Designing a nanobody against a blue copper protein

The target is a blue (type 1) copper domain-containing protein from Chloroflexota, possibly a single domain of it: MLSGVPWLTGCGGAAEPIVEMGDGVQFDPLTLTVKVGATVTWQNTSTGMVHTATGDPAAVVDPANVRLPAGAAPWDSGPIRGGGSWSYRFDLPGEYRYCCVPHELAGMVATIVVEP

The starting nanobody, numbered sequentially rather than by an antibody scheme, is: QVQLVESGGGSVQAGGSLRLSCAASGSISSIETMGWFRQAPGKEREGVAALTVGTGTTYYADSVKGRFTVSLDNAKNTVYLQMNSLKPEDTALYYCAASEFVPYHFDRKVYYSYWGQGTQVTVSA

Co-folded model of the target and the binder:
Amino acid sequence: MLSGVPWLTGCGGAAEPIVEMGDGVQFDPLTLTVKVGATVTWQNTSTGMVHTATGDPAAVVDPANVRLPAGAAPWDSGPIRGGGSWSYRFDLPGEYRYCCVPHELAGMVATIVVEP
Amino acid sequence: QVQLVESGGGSVQAGGSLRLSCAASGSISSIETMGWFRQAPGKEREGVAALTVGTGTTYYADSVKGRFTVSLDNAKNTVYLQMNSLKPEDTALYYCAASEFVPYHFDRKVYYSYWGQGTQVTVSA
């Protein structure tokens, strides 16, 4: 069925990459590839869970769950409630492994690949 | 949606004791951790103590271990901070905070969604 709205200007930024965090305690997609300079938006689609998108090795139980490219600053959304979202711009290429702090022990881990 | 109101601050001489209270109201069923933070003039806000609501597990900063005790009265939805053997270094504005999960590091303020207004504790030499 049509959901295409003609007044979206065709700006590629309006359909920017999205990672969903739902009641399944999982990032979707588990791996997202973007170009350097892209803004990624995390959306909490759950009804009552709190999620985070956390790229800070100092914040996690197992440091292997978070890995940043050399020179990248750590980042942390803090709590994102159901229906909420948070965005982050990736200015340094590389592979970013990150996790959801409340659900780290459940294995809620994912990767952003930032291409030059 | 969650309100936190601290009380019990004041002035004491070194070696004295104070008990802070934090009454929680509103949508408190979602709260899994209650924490105490403090901020001295010219310093960053730091974590002092925390308590997990479900298990009663407590956490303390090294600087306050053995002197401070955090506790919860579920019937009153009130968390307490008993502060004994107070030192001038404990002088600060003390904040109650609440989190909707149990952070691995209890002292990371970014994980606390709700904050009280703070209550002043002043410890004179």

Every structure and binding effect here is a computer prediction, not a measurement.

Step 1. Q: How does F101M, in the nanobody's CDR3 loop, alter the way it recognises the target? A: Predicted recognition is essentially unchanged. The phenylalanine rests against target V50, P79 and P102. Methionine keeps the prolines and reaches target T52 and V101, but gives up V50, as does the binder's E100. This largely nonpolar patch seems to accept either a ring or a flexible chain. The starting design remains the parent sequence, the best so far.

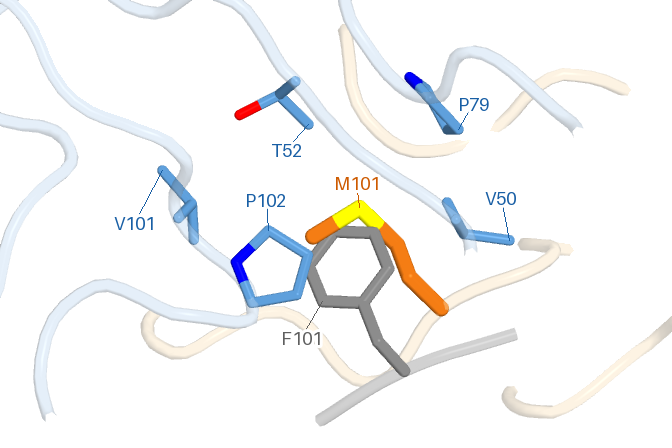
F101M beside target V50, T52, P79, V101 and P102, with the old side chain gray, the new one orange and target residues blue. The close-ups each come from a single predicted structure, whose polar contacts are dashed; only those that persist from model to model count as bonds in the text.

Step 2. Q: Is there any binding benefit from V110I, also in CDR3? A: Yes, a predicted benefit. Valine only grazes target loop residues D76, G78 and P79, while isoleucine settles against D76 and G78. Glycine leaves the target's backbone exposed, and the extra carbon probably helps close the gap to it. V110I joins the parent sequence.

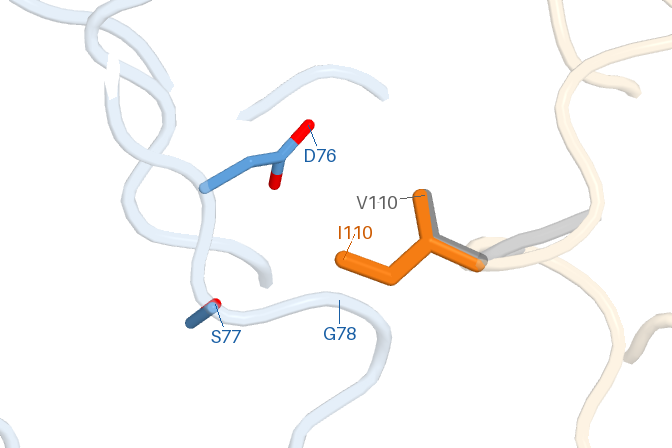
V110I with target D76, S77 and G78.

Step 3. Q: Will the target be bound less tightly after the CDR3 mutations F101M and S113M? A: No, more tightly, the model predicts. The short serine hardly reaches target P79, but M113 lies against both P79 and R81, whose ring and hydrocarbon stem suit a long nonpolar neighbour. M101 keeps the phenylalanine's partners and adds target V101.

Elsewhere, binder Y104 picks up target V101 and L105, binder H105 gains a hydrogen bond to the backbone of target V60, and binder E100 leaves target V50. Since F101M alone was neutral on an earlier parent, S113M may be the main contributor, though the pair could act together. Both are kept.

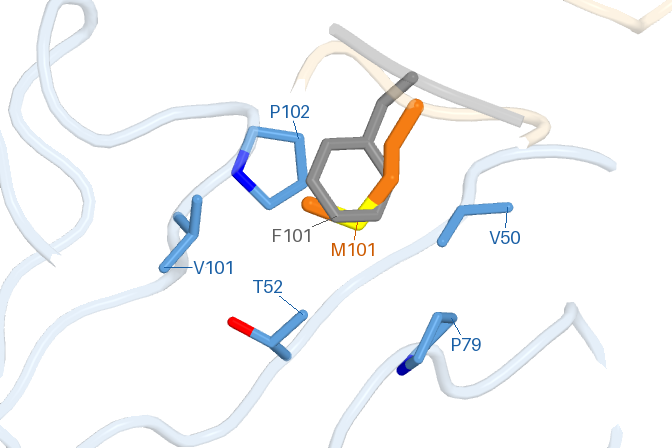
F101M with target V50, T52, P79, V101 and P102.

Step 4. Q: What do H105L and M113S, both in CDR3, do to recognition? A: Predicted recognition worsens sharply. H105 sits against A59 in a target helix and hydrogen-bonds to the V60 backbone. Leucine's side chain cannot make such a bond and merely brushes A58 and A59. Returning to serine at 113 gives up the packing on target P79 and R81.

Binder M101 also slips off target V50, and binder Y104 trades target V101 and L105 for V60. Either mutation could account for much of the loss, and neither is kept.

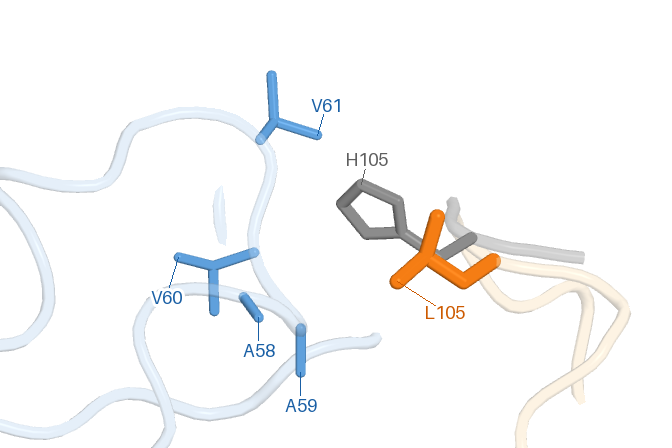
H105L with target A58, A59, V60 and V61.

Step 5. Q: Does binding gain anything from M101F and R108Y in CDR3? A: No, the pair is a predicted liability. R108 forms salt bridges with target D56 and D76. Tyrosine stays against target A59 and hydrogen-bonds to the A58 backbone, but has no positive charge to offer the aspartates. F101 loses target V101, and binder E100 loses its salt bridge to target R81.

The missing charge pairs are a plausible cause, although the mutations are not separated here. The parent sequence stands.

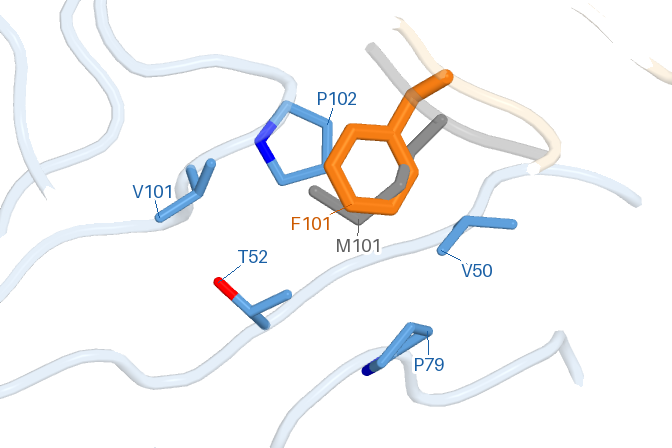
M101F with target V50, T52, P79, V101 and P102.

Step 6. Q: Will Y114K, near the end of CDR3, loosen the hold on the target? A: Yes, binding is predicted to be far weaker. Y114 hydrogen-bonds to target R81, whereas lysine finds no lasting partner, and the neighbouring binder M113 comes away from R81 too. Replacing a hydrogen-bond acceptor with a positive charge next to an arginine probably swaps attraction for repulsion. Tyrosine stays.

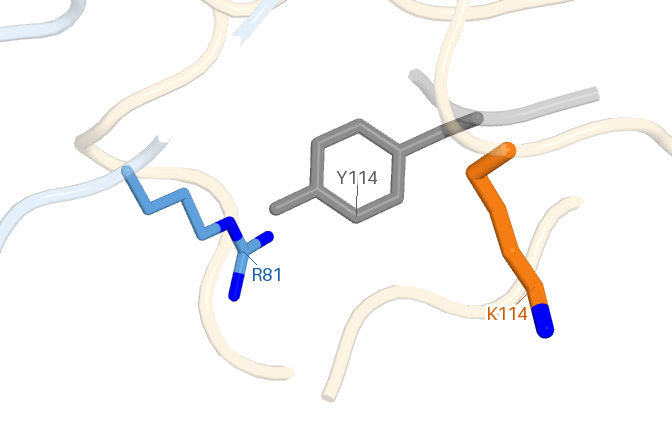
Y114K with target R81.

Step 7. Q: How does V102I in the binder's CDR3 affect recognition? A: Recognition is about the same in the model. Neither valine nor isoleucine makes a persistent contact with the target, so the added carbon apparently has nothing there to fill or disturb. The mutation is not carried forward.

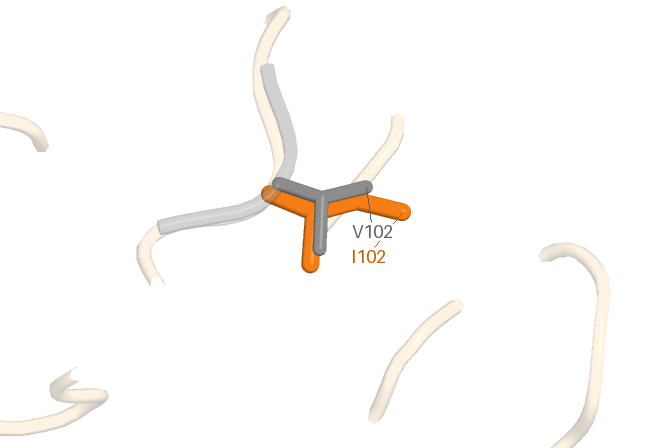
V102I, with no target residue close enough to be drawn.

Step 8. Q: Is there a binding benefit from the CDR3 pair M101Y and Y111L? A: None, and the predicted cost is large. In the parent sequence, M101 covers target V50, P79, V101 and P102, while Y111 lies against target A59, D76, G78 and V101 and hydrogen-bonds to D76.

The model cannot place this variant reliably, so its new contacts are unknown. Leucine lacks both the ring and the hydroxyl, and tyrosine at 101 brings a polar tip to a nonpolar patch. Either change might be responsible, and both are dropped.

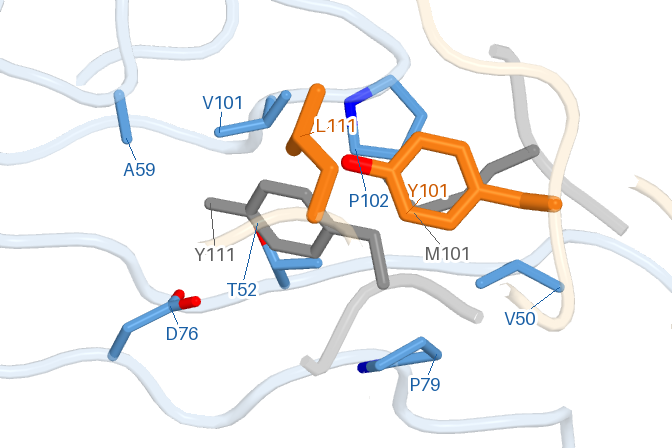
M101Y and Y111L with target V50, T52, A59, D76, P79, V101 and P102.

Step 9. Q: Will the target be held less tightly with E100K and R108Y in CDR3? A: Yes, much less tightly by prediction, and no dependable binding position emerges. The parent pairs its negative E100 with target R81, and its positive R108 with target D56 and D76. These mutations reverse the first charge and remove the second, which likely spoils the electrostatic match, though their separate shares are unknown. The parent sequence is retained.

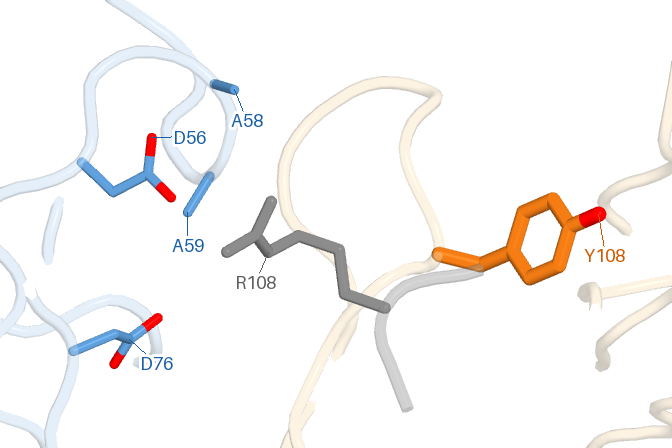
R108Y, with the variant laid onto the earlier design's pose, beside target D56, A58, A59 and D76.

Step 10. Q: How does P103F in CDR3 change recognition of the target? A: Predicted recognition improves greatly. The proline has no stable contact with the target, and phenylalanine only skims target V101. Meanwhile, binder Y104 loses target V101 and binder I110 loses target G78.

These contacts do not explain the gain. Removing proline's backbone constraint, or adding an aromatic ring, may help the loop take a better shape, but that is conjecture. P103F enters the parent sequence.

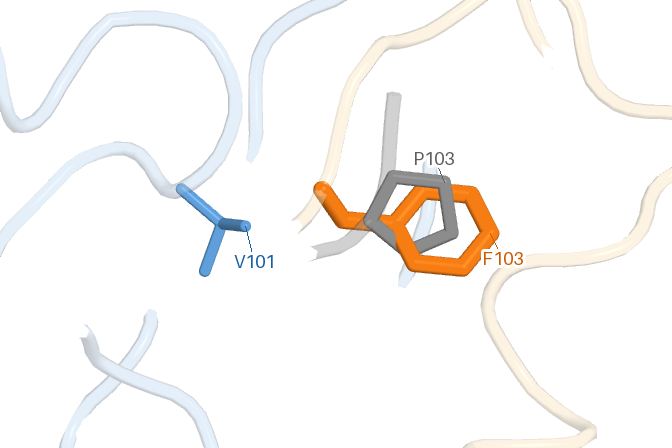
P103F with target V101.

Step 11. Q: Do F103W and Y114M, both in CDR3, bring any binding benefit? A: None. They are predicted to be a severe liability, leaving the binder's placement uncertain. Tryptophan enlarges a ring that only just meets target V101, and methionine removes the hydroxyl available to hydrogen-bond with target R81. Step 6 makes the loss of Y114 a reasonable suspect, but tryptophan is not tested alone. Neither mutation is adopted.

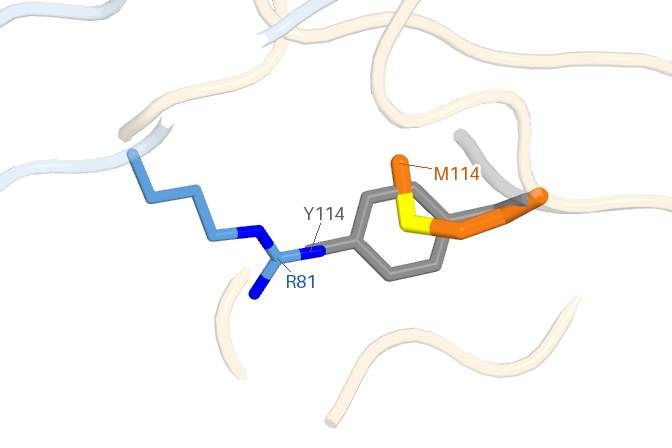
Y114M, with the variant laid onto the earlier design's pose, beside target R81.

Step 12. Q: Will binding be looser after Y111E in CDR3? A: Yes, far looser in the prediction, with no trustworthy arrangement of the complex. Y111 hydrogen-bonds to target D76 and packs against D76, G78 and V101. Glutamate removes the broad ring and would put a negative charge near the aspartate, so lost packing and repulsion probably both contribute. The parent sequence keeps Y111.

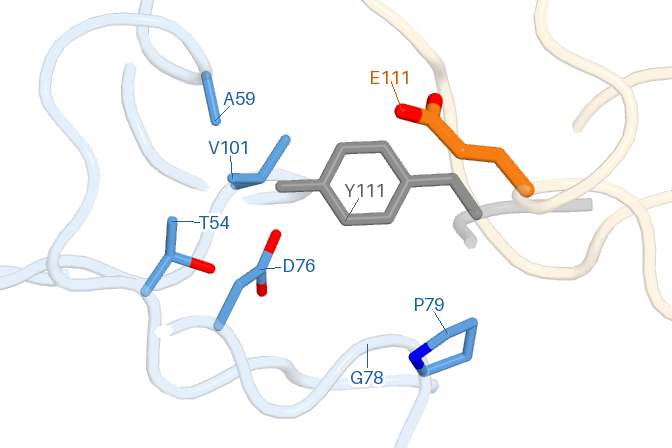
Y111E with target T54, A59, D76, G78, P79 and V101.

Step 13. Q: What happens to recognition with R108N in CDR3? A: Predicted recognition worsens. Short, neutral asparagine gives up the salt bridges to target D56 and D76 and the packing on A59, with nothing steady in their place. Binder H105 also loses its hydrogen bond and packing with target V60, and binder Y104 leaves target L105.

This single mutation suggests that arginine's reach and charge help anchor the nearby stretch of loop, consistent with both R108Y variants. R108 is retained.

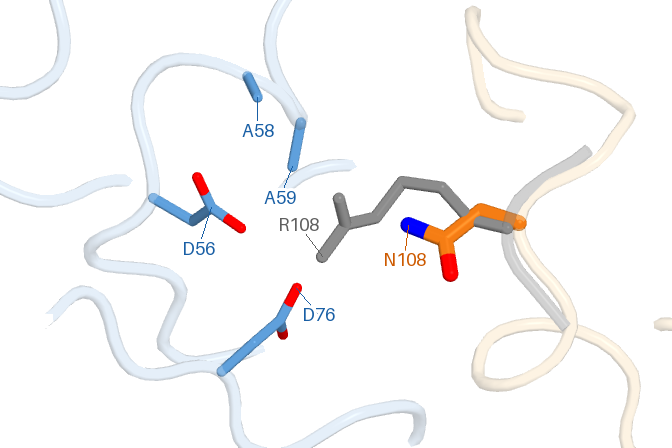
R108N with target D56, A58, A59 and D76.

Step 14. Q: Is there any binding benefit from Y111F in CDR3? A: No, it is a predicted liability. Removing just the hydroxyl costs the hydrogen bond to target D76 and the packing on D76 and G78, leaving the ring against target V101. Binder I110 regains target G78, but binder Y104 loses target L105.

The penalty is milder than with glutamate, which suggests that the ring does useful work and the hydroxyl adds to it. The parent sequence is unchanged.

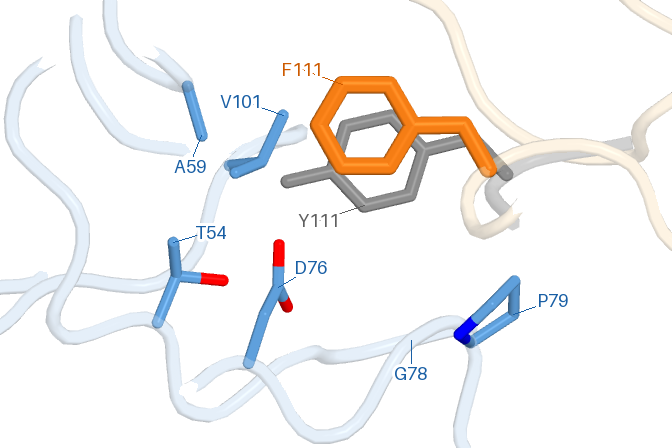
Y111F with target T54, A59, D76, G78, P79 and V101.

Step 15. Q: Will the target be bound less tightly after I110L in CDR3? A: No, about equally tightly, according to the model. In this parent, isoleucine rests on target D76, and leucine touches G78 as well. Given the earlier gain over valine, size seems to matter more here than where the side chain branches. I110 stays.

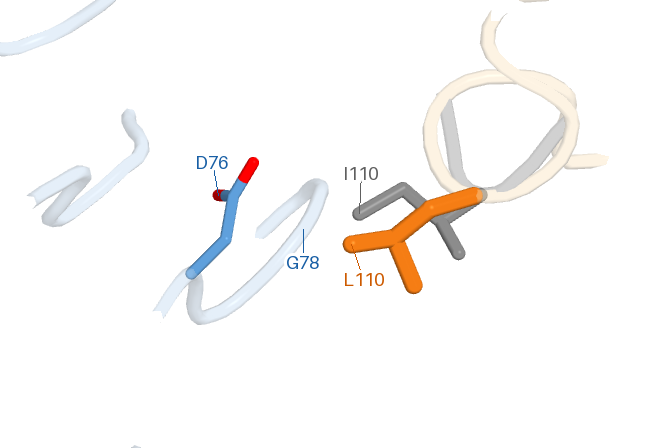
I110L with target D76 and G78.

Step 16. Q: How does F103I in CDR3 alter recognition? A: Recognition is predicted to worsen. Isoleucine loses phenylalanine's faint contact with target V101, and binder I110 shifts from target D76 to G78. Such small changes explain little, but the outcome suggests that the ring itself contributes, beyond simply replacing proline with something hydrophobic. F103 is kept.

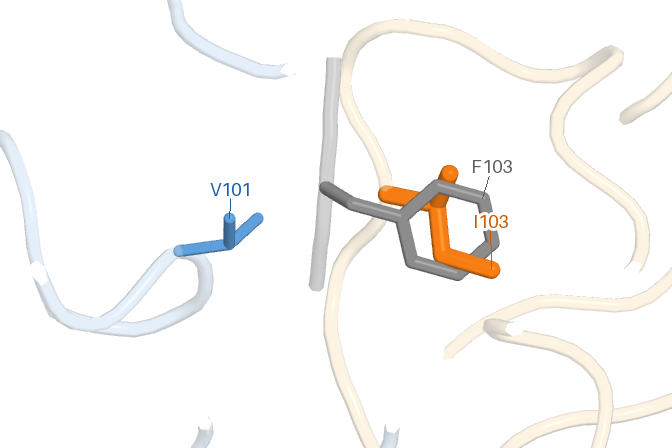
F103I with target V101.

The best design is the one from step 10, carrying F101M, P103F, V110I and S113M. Its predicted binding is far better than that of the starting nanobody, and its interface is modelled with confidence: QVQLVESGGGSVQAGGSLRLSCAASGSISSIETMGWFRQAPGKEREGVAALTVGTGTTYYADSVKGRFTVSLDNAKNTVYLQMNSLKPEDTALYYCAASEMVFYHFDRKIYYMYWGQGTQVTVSA

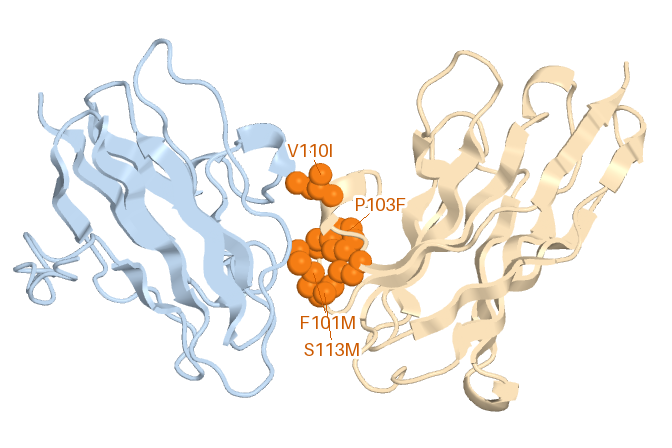
The whole final complex, with the target pale blue, the binder pale orange and side chains that differ from the start as orange spheres.

So what does this target want from a binder? The predictions favor a CDR3 that matches the charges on the target's loops. Binder R108 supplies a long, positive side chain for target D56 and D76, and Y111 offers a hydroxyl to D76 and a ring to G78 and V101. Target R81 is met by binder E100's negative charge and Y114's hydrogen bond, while binder H105 bonds to the target's V60 backbone. Support for E100 and H105 is less direct, since they were changed only in pairs.

Around these polar anchors, the predictions favor nonpolar packing: methionine at binder 101 over target V50, T52, P79, V101 and P102, methionine at 113 against target P79 and R81, and isoleucine or leucine at 110 beside target D76. Binder Y104 covers target V61 and L105, though it was never varied. At 103, phenylalanine is preferred to proline or isoleucine despite scarcely meeting the target.

The changes to avoid, by these predictions, are a positive charge facing target R81, a negative charge facing target D76, a neutral replacement for binder R108, and the loss of either tyrosine at binder 111 or 114.